Mutating a minibinder against L-threonylcarbamoyladenylate synthase

The target is L-threonylcarbamoyladenylate synthase from Prochlorococcus.

Target sequence: MNVIANKLAVEKLNIGLPIIFHTDTLPAIGCLPKFSEIIYKIKQRDVKKPLILMGAESFQLNEFVHKTAFEDYKYMASRYWPGPLTMIIPISEKSKPLFSNKNLTLGLRIPNSIMANYLIKESGPLLTSSANISGLPPSTNAKDISFDLPNVDILGPVPWPKCSGKASTIISWVNNEKWKLIREGEVFIPGIK

Starting binder sequence: MMTNEEIREKLFKILDKMYETNDDEELEKLTKEFSELSKNYKGFKPKGYAKQLAKLLRKEKKQ

Backbone model:
């Protein structure tokens, strides 16, 4: 495990290696979409459990959203991003081949972390999960994570700013102007249950 | 008064310069500029962040 800056982190992502980085909620482990199998292996994660595609800017994520959900997605993104909201939306037809699962939906988020945003601005969108072994409590600082995931490089500098320690809120698009609450997390969204 | 998005964009511009420069004096100036501006960014508490980034960048540039 090494603590590395953005340029080296992007180089490692481009060759298929994951990077652990700060977010406003919980630290994340991320990779480029075409290398997603590494996240499942490292976390010992059930391959049926979806990953979350993180962006730094809305324009990086817009192309993945099916046209039927786009206006509703844009509305929520404008109000809650960057921030602790994950939106599950239908994948655009053009983007479906980029992902290793055959699900018709994708979780999207722009975290409120300058460190994460600057990395992702340079790397492009990353498929992510929490930086812990599946089934274990998440750690919120780089030192503890280095014990849990010793073979994955960490985006520096360290120590990281404080995370909230609370997972993102997850909502899922149902149809026009209608969302379903999947997980109540850090942000409260009025009118969604 | 700047919006949080405007602050974020300015912070990115400072980071761009920090990553590009080979001048230690310029890096120190950018570190101070980042630290002052980041105090206004909501949800980010970057005590010592820019200073530690400058140290990390110097280490990586030597390699």
């Amino acid at each position: 495990m090494n603590v590395i800056a953005n340029k080296l982190a992007v180089e490692k992502l481009n060759i298929g290696l994951p990077i652990i980085f700060h977010t406003d909620t919980l630290p994340a482990i991320g990779c480029l979409p075409k290398f997603s199998e590494i996240i499942y292996k490292i976390k010992q994660r059930d391959v049926k459990k979806p990953l979350i595609l993180m962006g730094a800017e809305s324009f990086q994520l817009n192309e993945f959203v099916h046209k039927t959900a786009f206006e509703d997605y844009k509305y929520m993104a404008s109000r809650y991003w960057p921030g602790p909201l994950t939106m599950i939306i239908p994948i655009s037809e053009k983007s479906k081949p980029l992902f290793s699962n055959k699900n018709l939906t994708l979780g999207l988020r722009i975290p409120n972390s300058i460190m994460a945003n600057y990395l992702i601005k340079e790397s492009g969108p990353l498929l992510t999960s929490s930086a812990n072994i599946s089934g274990l409590p998440p750690s919120t600082n780089a030192k503890d994570i280095s014990f849990d995931l010793p073979n994955v490089d960490i985006l520096g500098p360290v120590p990281w700013p404080k995370c909230s320690g609370k997972a993102s809120t997850i909502i899922s698009w149902v149809n026009n102007e209608k969302w379903k609450l999947i997980r109540e997390g850090e942000v409260f969204i009025p009118g969604i249950k | 008064m700047m919006t949080n998005e405007e602050i974020r964009e300015k912070l990115f511009k400072i980071l761009d310069k920090m990553y590009e420069t080979n001048d230690d004096e310029e890096l120190e100036k950018l570190t101070k500029e980042f630290s002052e501006l980041s105090k206004n960014y909501k949800g980010f508490k970057p005590k010592g962040y820019a200073k530690q980034l400058a140290k990390l960048l110097r280490k990586e540039k030597k390699q």

All structures and effects on binding described here are inferred by computation, not measured.

The first variant carries K42S and L56V, and predicted affinity falls sharply from that of the starting design. Leu56, in the binder's third helix, rests against the target's Val3, Ile4, Ala5 and Gly156. The shorter valine holds none of them, and the binder shifts. Loop position 42 only grazes target Asn112 as either lysine or serine, so lost hydrophobic packing is the likelier cause.

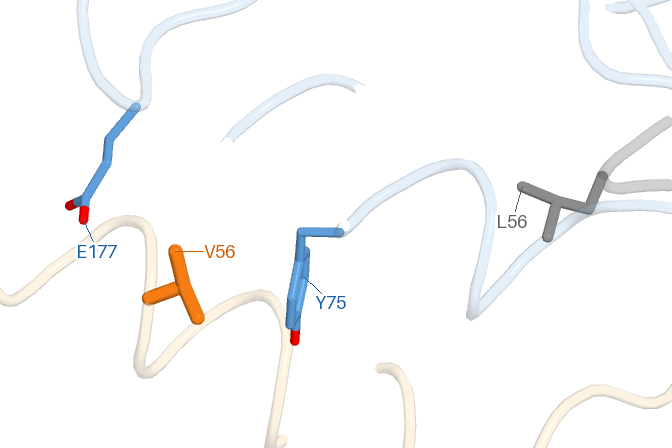
L56V near target Tyr75 and Glu177, with the old binder laid onto the new pose, the old side chain gray, the new one orange and target residues blue. In every panel, a dashed line is a polar contact in that particular model; the discussion ignores those that don't recur across predictions.

With F12M and L15Y, both in the first helix, the design is predicted to bind far worse. Binder Phe12 lies across target Ile114, Asn117, Tyr118 and Lys121, and methionine gives up Ile114. The larger Tyr15 reaches target Asn6, while binder Tyr19 loses its hydrogen bond to that residue's backbone, which suggests crowding.

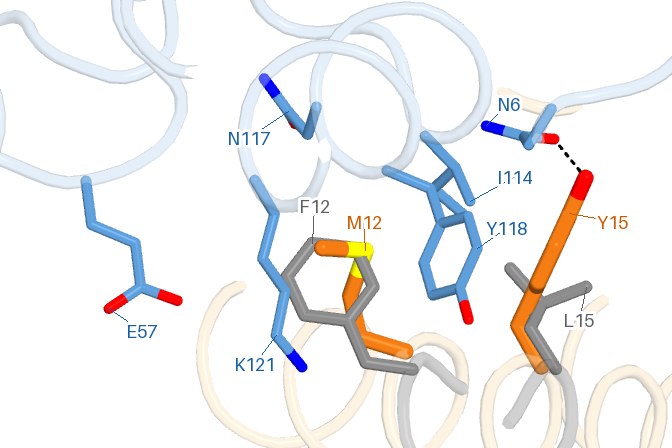
F12M and L15Y with target Asn6, Ile114, Asn117, Tyr118 and Lys121.

Together, F44M and E60K are expected to hurt. In the binder's loop, Phe44 contacts target Ile114 and Pro161, whereas methionine lies against His22 and Asp24. In the third helix, binder Glu60 hydrogen-bonds to the backbone of target Ala5, which lysine only brushes. A carboxylate can accept a hydrogen bond from a backbone amide, and a lysine side chain cannot.

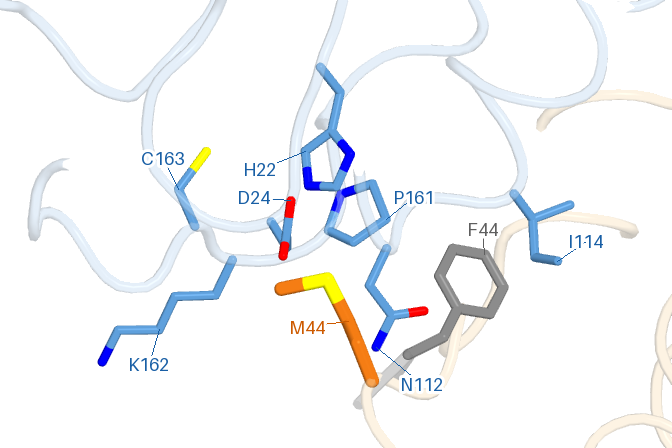
F44M among target His22, Asp24, Ile114 and Pro161.

Pairing K45A with E60F gives a variant that is inferior by the score. Binder Lys45 has only a glancing contact with target Pro161 to lose. Phenylalanine at position 60 sits against target Ile4 and Ala5 without the backbone hydrogen bond, so nonpolar bulk seems a poor substitute for glutamate.

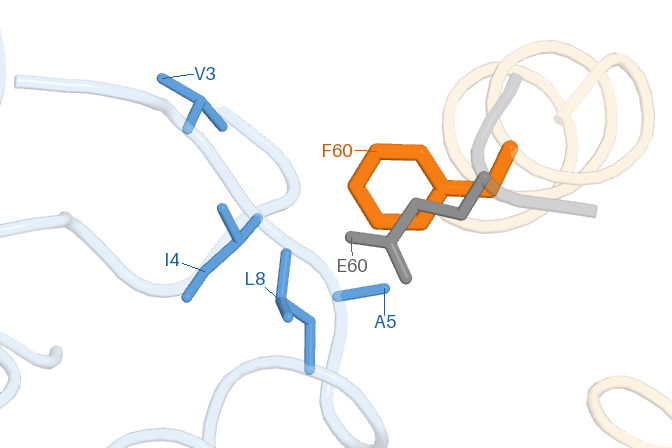
E60F beside target Val3, Ile4, Ala5 and Leu8.

When E9K and L56A are combined, predicted affinity falls. Lysine at position 9 in the first helix turns a like-charge pairing with target Glu57 into a salt bridge. Alanine at 56, however, no longer reaches the target's patch around Ile4. That loss probably outweighs the new charge pair, since salt bridges exposed to water often contribute little.

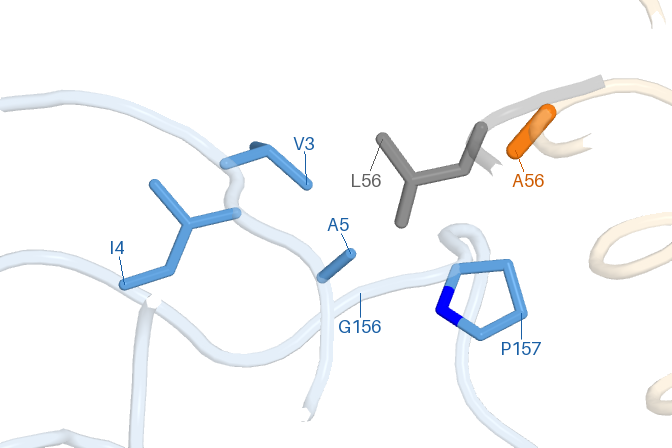
L56A with target Val3, Ile4, Ala5, Gly156 and Pro157.

The variant with F44L and E60P is predicted to bind much worse. Binder Leu44 contacts target Asp24 in place of Ile114 and Pro161, and Pro60 makes no lasting contact with the target. Proline lacks the amide hydrogen that helices rely on, so it may also fray the end of the third helix.

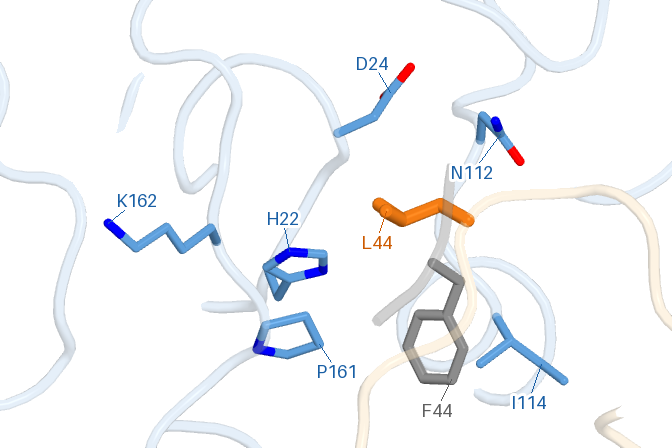
F44L among target Asp24, Asn112, Ile114 and Pro161.

Introducing Y19N with L57I is expected to hurt. Binder Tyr19 covers target Ala5, Asn6 and Tyr118. Asparagine gives up that packing and hydrogen-bonds to the backbone of target Lys7, while position 57 loses a faint contact with target Ala5. The binder also moves, separating its Arg8 from target Ala56 and Glu57, so part of the cost may arise far from either mutation.

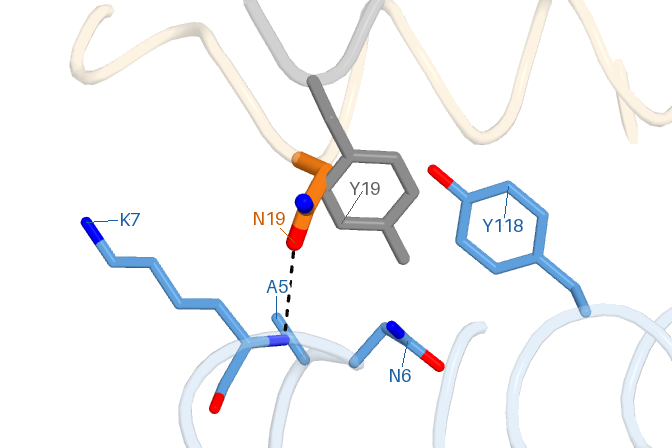
Y19N beside target Ala5, Asn6, Lys7 and Tyr118.

With L15E and Y49L, predicted affinity falls steeply. In the running best, binder Leu15 leans on target Tyr118, and Tyr49 in the third helix lies against target Met115 and Pro157. The variant cannot be placed reliably, so there are no new contacts to interpret. Burying a charge and removing an aromatic ring are both plausible costs.

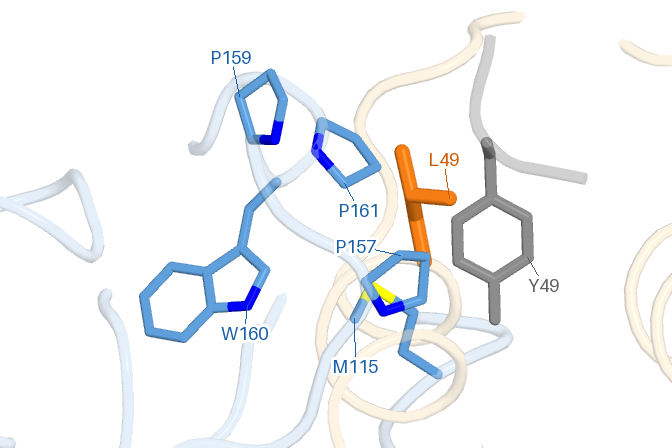
Y49L, laid onto the earlier design's pose, near target Met115, Pro157 and Pro161.

The combination of Y49F and L53V is inferior by the score. Binder Phe49 still meets target Met115 and Pro157, and Val53, a helical turn away, still meets that same proline. Apart from binder Tyr19 losing its hold on target Ala5, the contacts offer little explanation.

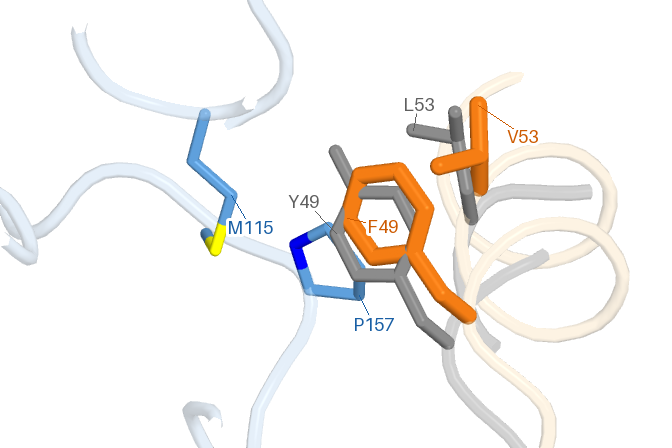
Y49F and L53V with target Met115 and Pro157.

A design carrying F12W and G43L is predicted to bind far worse. Tryptophan replaces binder Phe12's packing against target Ile114 with a hydrogen bond to its backbone, and the new loop leucine only skims target Pro82 and Asn112. The binder is displaced, and its Arg8 loses hydrogen bonds to target Ala56 and Asn117. Either the larger ring or the loss of a flexible glycine could be responsible.

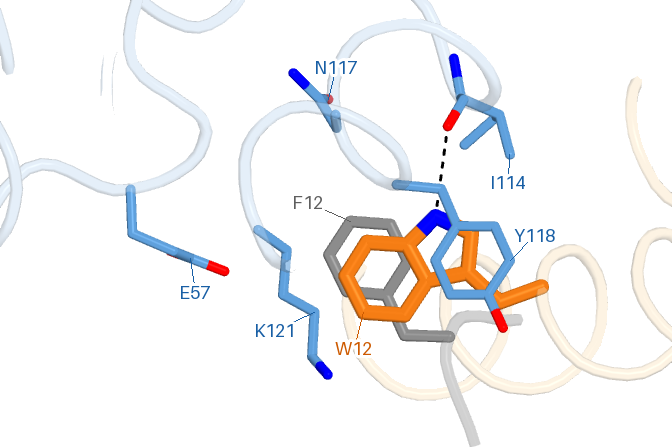
F12W among target Glu57, Ile114, Asn117, Tyr118 and Lys121.

Y19R and F44R leave predicted affinity about unchanged. Binder Arg19 forms a salt bridge with target Glu122, and binder Arg44 hydrogen-bonds to the target backbone at Trp81 and Pro82. As the binder settles differently, its Arg8 releases target Ala56 and Glu57, so gains and losses may cancel. The starting design remains the running best.

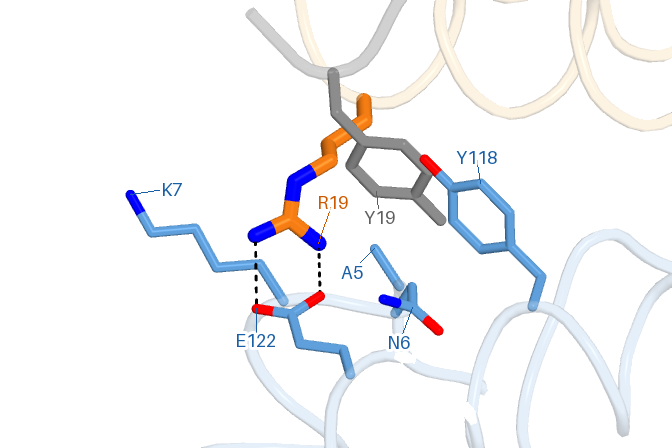
Y19R with target Asn6, Lys7, Tyr118 and Glu122.

With Y19E and K45A, predicted affinity rises. Binder Glu19 stays against target Tyr118 and hydrogen-bonds to the target backbone at Lys7 instead of Asn6. These two residues begin a helix, where free backbone amides tend to welcome a negative charge. Binder Ala45 has no stable contact, which points toward the glutamate, although neither mutation is tested alone. Both are carried forward in the new running best.

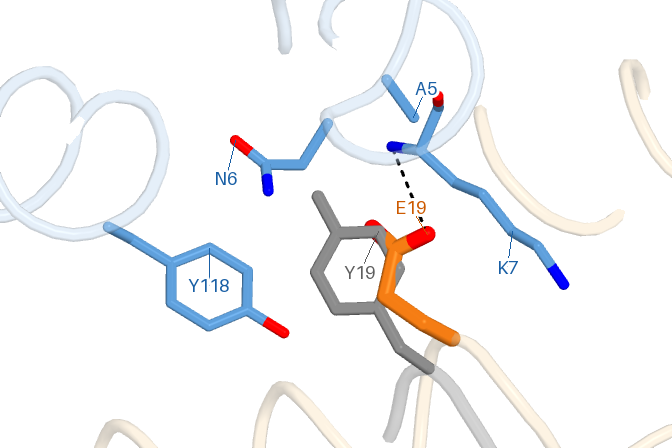
Y19E beside target Ala5, Asn6, Lys7 and Tyr118.

Adding L56R and E60N is expected to hurt greatly. Binder Arg56 leaves the leucine's nonpolar patch for a salt bridge with target Glu184 and contact with Phe188, while binder Asn60 loses the Ala5 backbone of the target. The binder repositions, apparently because the end of its third helix is no longer anchored there.

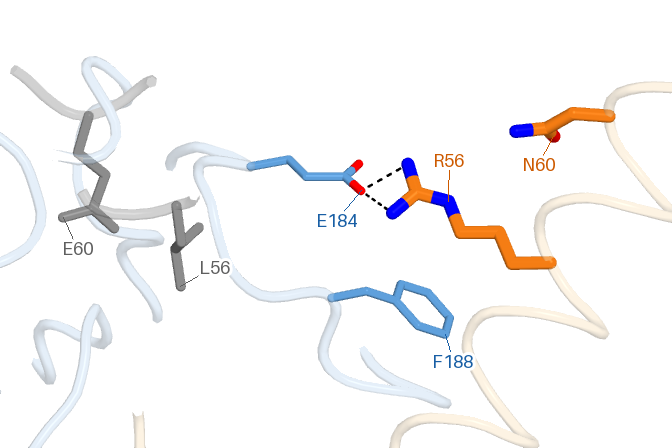
L56R and E60N near target Glu184 and Phe188, with the old binder laid onto the new pose.

The variant with R8K and L53A is far inferior by the score. Binder Arg8 forms a salt bridge with target Glu57 and hydrogen-bonds to target Asn117 and the Ala56 backbone. Lysine keeps the charge but merely rests on target Ile114, suggesting that arginine's branched set of donors matters. Binder Ala53 also loses target Pro157 in the altered pose, so the cost may be shared.

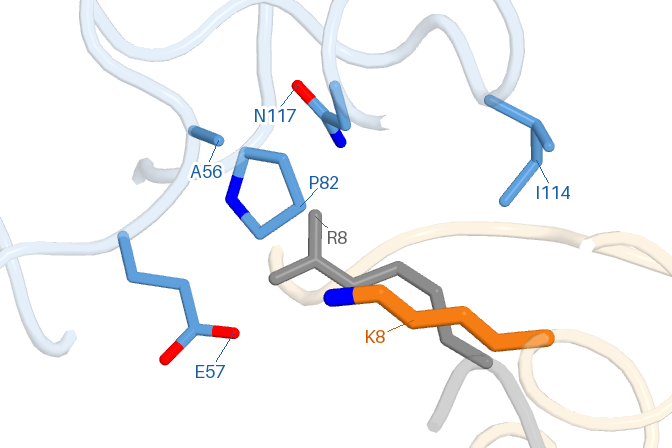
R8K among target Ala56, Glu57, Ile114 and Asn117.

After E19N and E20D, predicted affinity falls a long way. Binder Asn19 hydrogen-bonds to target Tyr118 instead of the Lys7 backbone, and the binder moves. Position 20 has no persistent target contact before or after. The lost charge at 19 may matter, and both new residues are also poorer helix formers than glutamate.

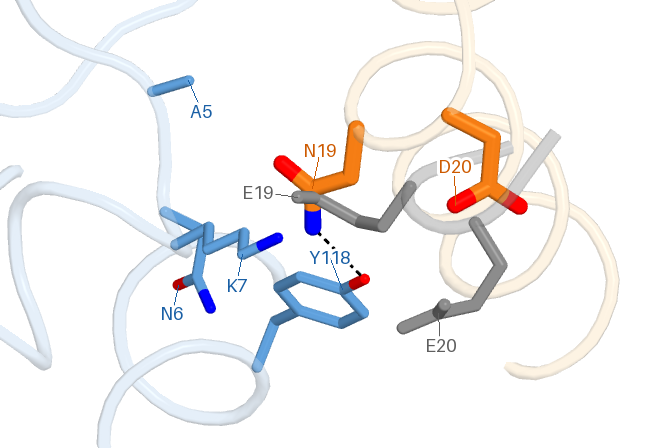
E19N and E20D with target Ala5, Asn6, Lys7 and Tyr118.

With R8N and L57F, the design is predicted to bind much worse. No reliable pose emerges, so any explanation is tentative. Asparagine lacks the reach and charge that binder Arg8 brings to target Glu57, while phenylalanine adds bulk where binder Leu57 only grazes target Ala5.

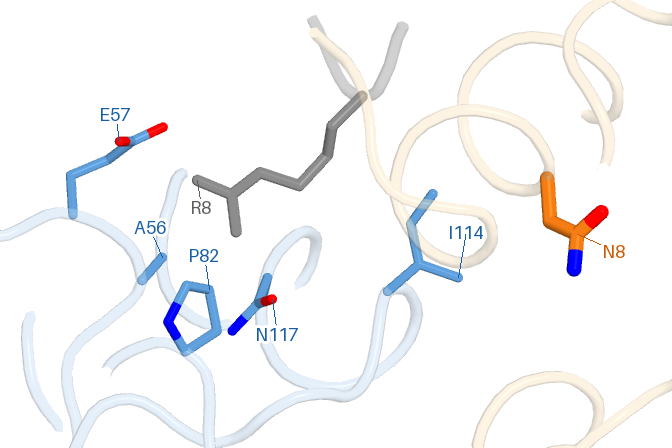
R8N, laid onto the earlier design's pose, near target Ala56, Glu57 and Asn117.

The variant with E9N and F44I is predicted to bind better. Binder Asn9 removes a negative charge near target Glu57. In the running best, binder Phe44 only brushes target Ile114. Isoleucine instead fits against target Asp24, Asn112 and Pro161, and its backbone hydrogen-bonds to that of Ile114. Reduced repulsion and a better-seated loop may both contribute, and both mutations are kept.

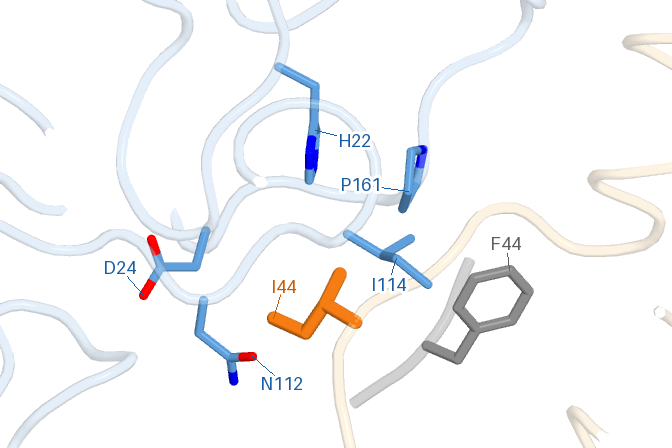
F44I among target His22, Asp24, Asn112, Ile114 and Pro161.

Combining E5Q with E60R is expected to hurt substantially. Gln5, in the binder's first helix, replaces a like-charge pairing with a hydrogen bond to target Glu57, which looks favorable. Binder Arg60, however, loses the glutamate's packing and its hydrogen bond to the backbone of target Ala5, and brings positive charge near target Lys7. Those changes probably dominate.

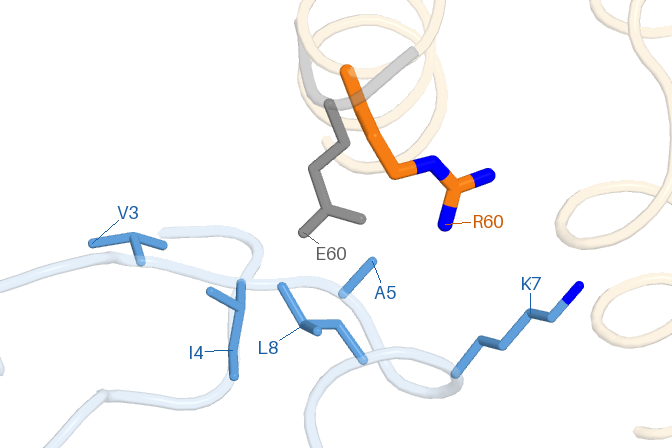
E60R beside target Ile4, Ala5, Lys7 and Leu8.

The overall best design carries E9N, Y19E, F44I and K45A. It is predicted to bind far better than the start, and its interface is modelled with confidence.

Final binder sequence: MMTNEEIRNKLFKILDKMEETNDDEELEKLTKEFSELSKNYKGIAPKGYAKQLAKLLRKEKKQ

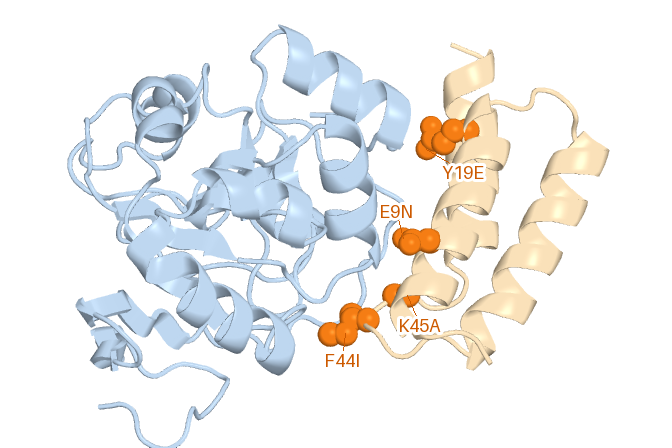
The final complex, with the target pale blue, the binder pale orange and side chains that differ from the start as orange spheres.

The predictions favor a hydrophobic center with polar anchors at its edges. On the binder's first helix, Leu11, Phe12 and Leu15 cover target Ile114 and Tyr118. On its third, Tyr49 and Leu53 cover target Pro157, and position 56 appears to need leucine's nonpolar reach toward target Val3, Ile4 and Ala5. In the loop between, isoleucine at 44 suits the surface around target Asn112 and Pro161.

The favored anchors are arginine at binder position 8, facing target Glu57 and Asn117, and glutamates at 19 and 60, facing the target backbone from Ala5 to Lys7. A neutral residue at binder position 9 may also help. Because mutations come in pairs, these individual preferences remain inferences, but every variant that replaces binder Arg8, Leu56 or Glu60 is predicted to bind worse. The predictions argue against shrinking the helices' hydrophobic side chains at the interface, placing charge among them, or giving up an anchor for a new salt bridge or hydrogen bond elsewhere.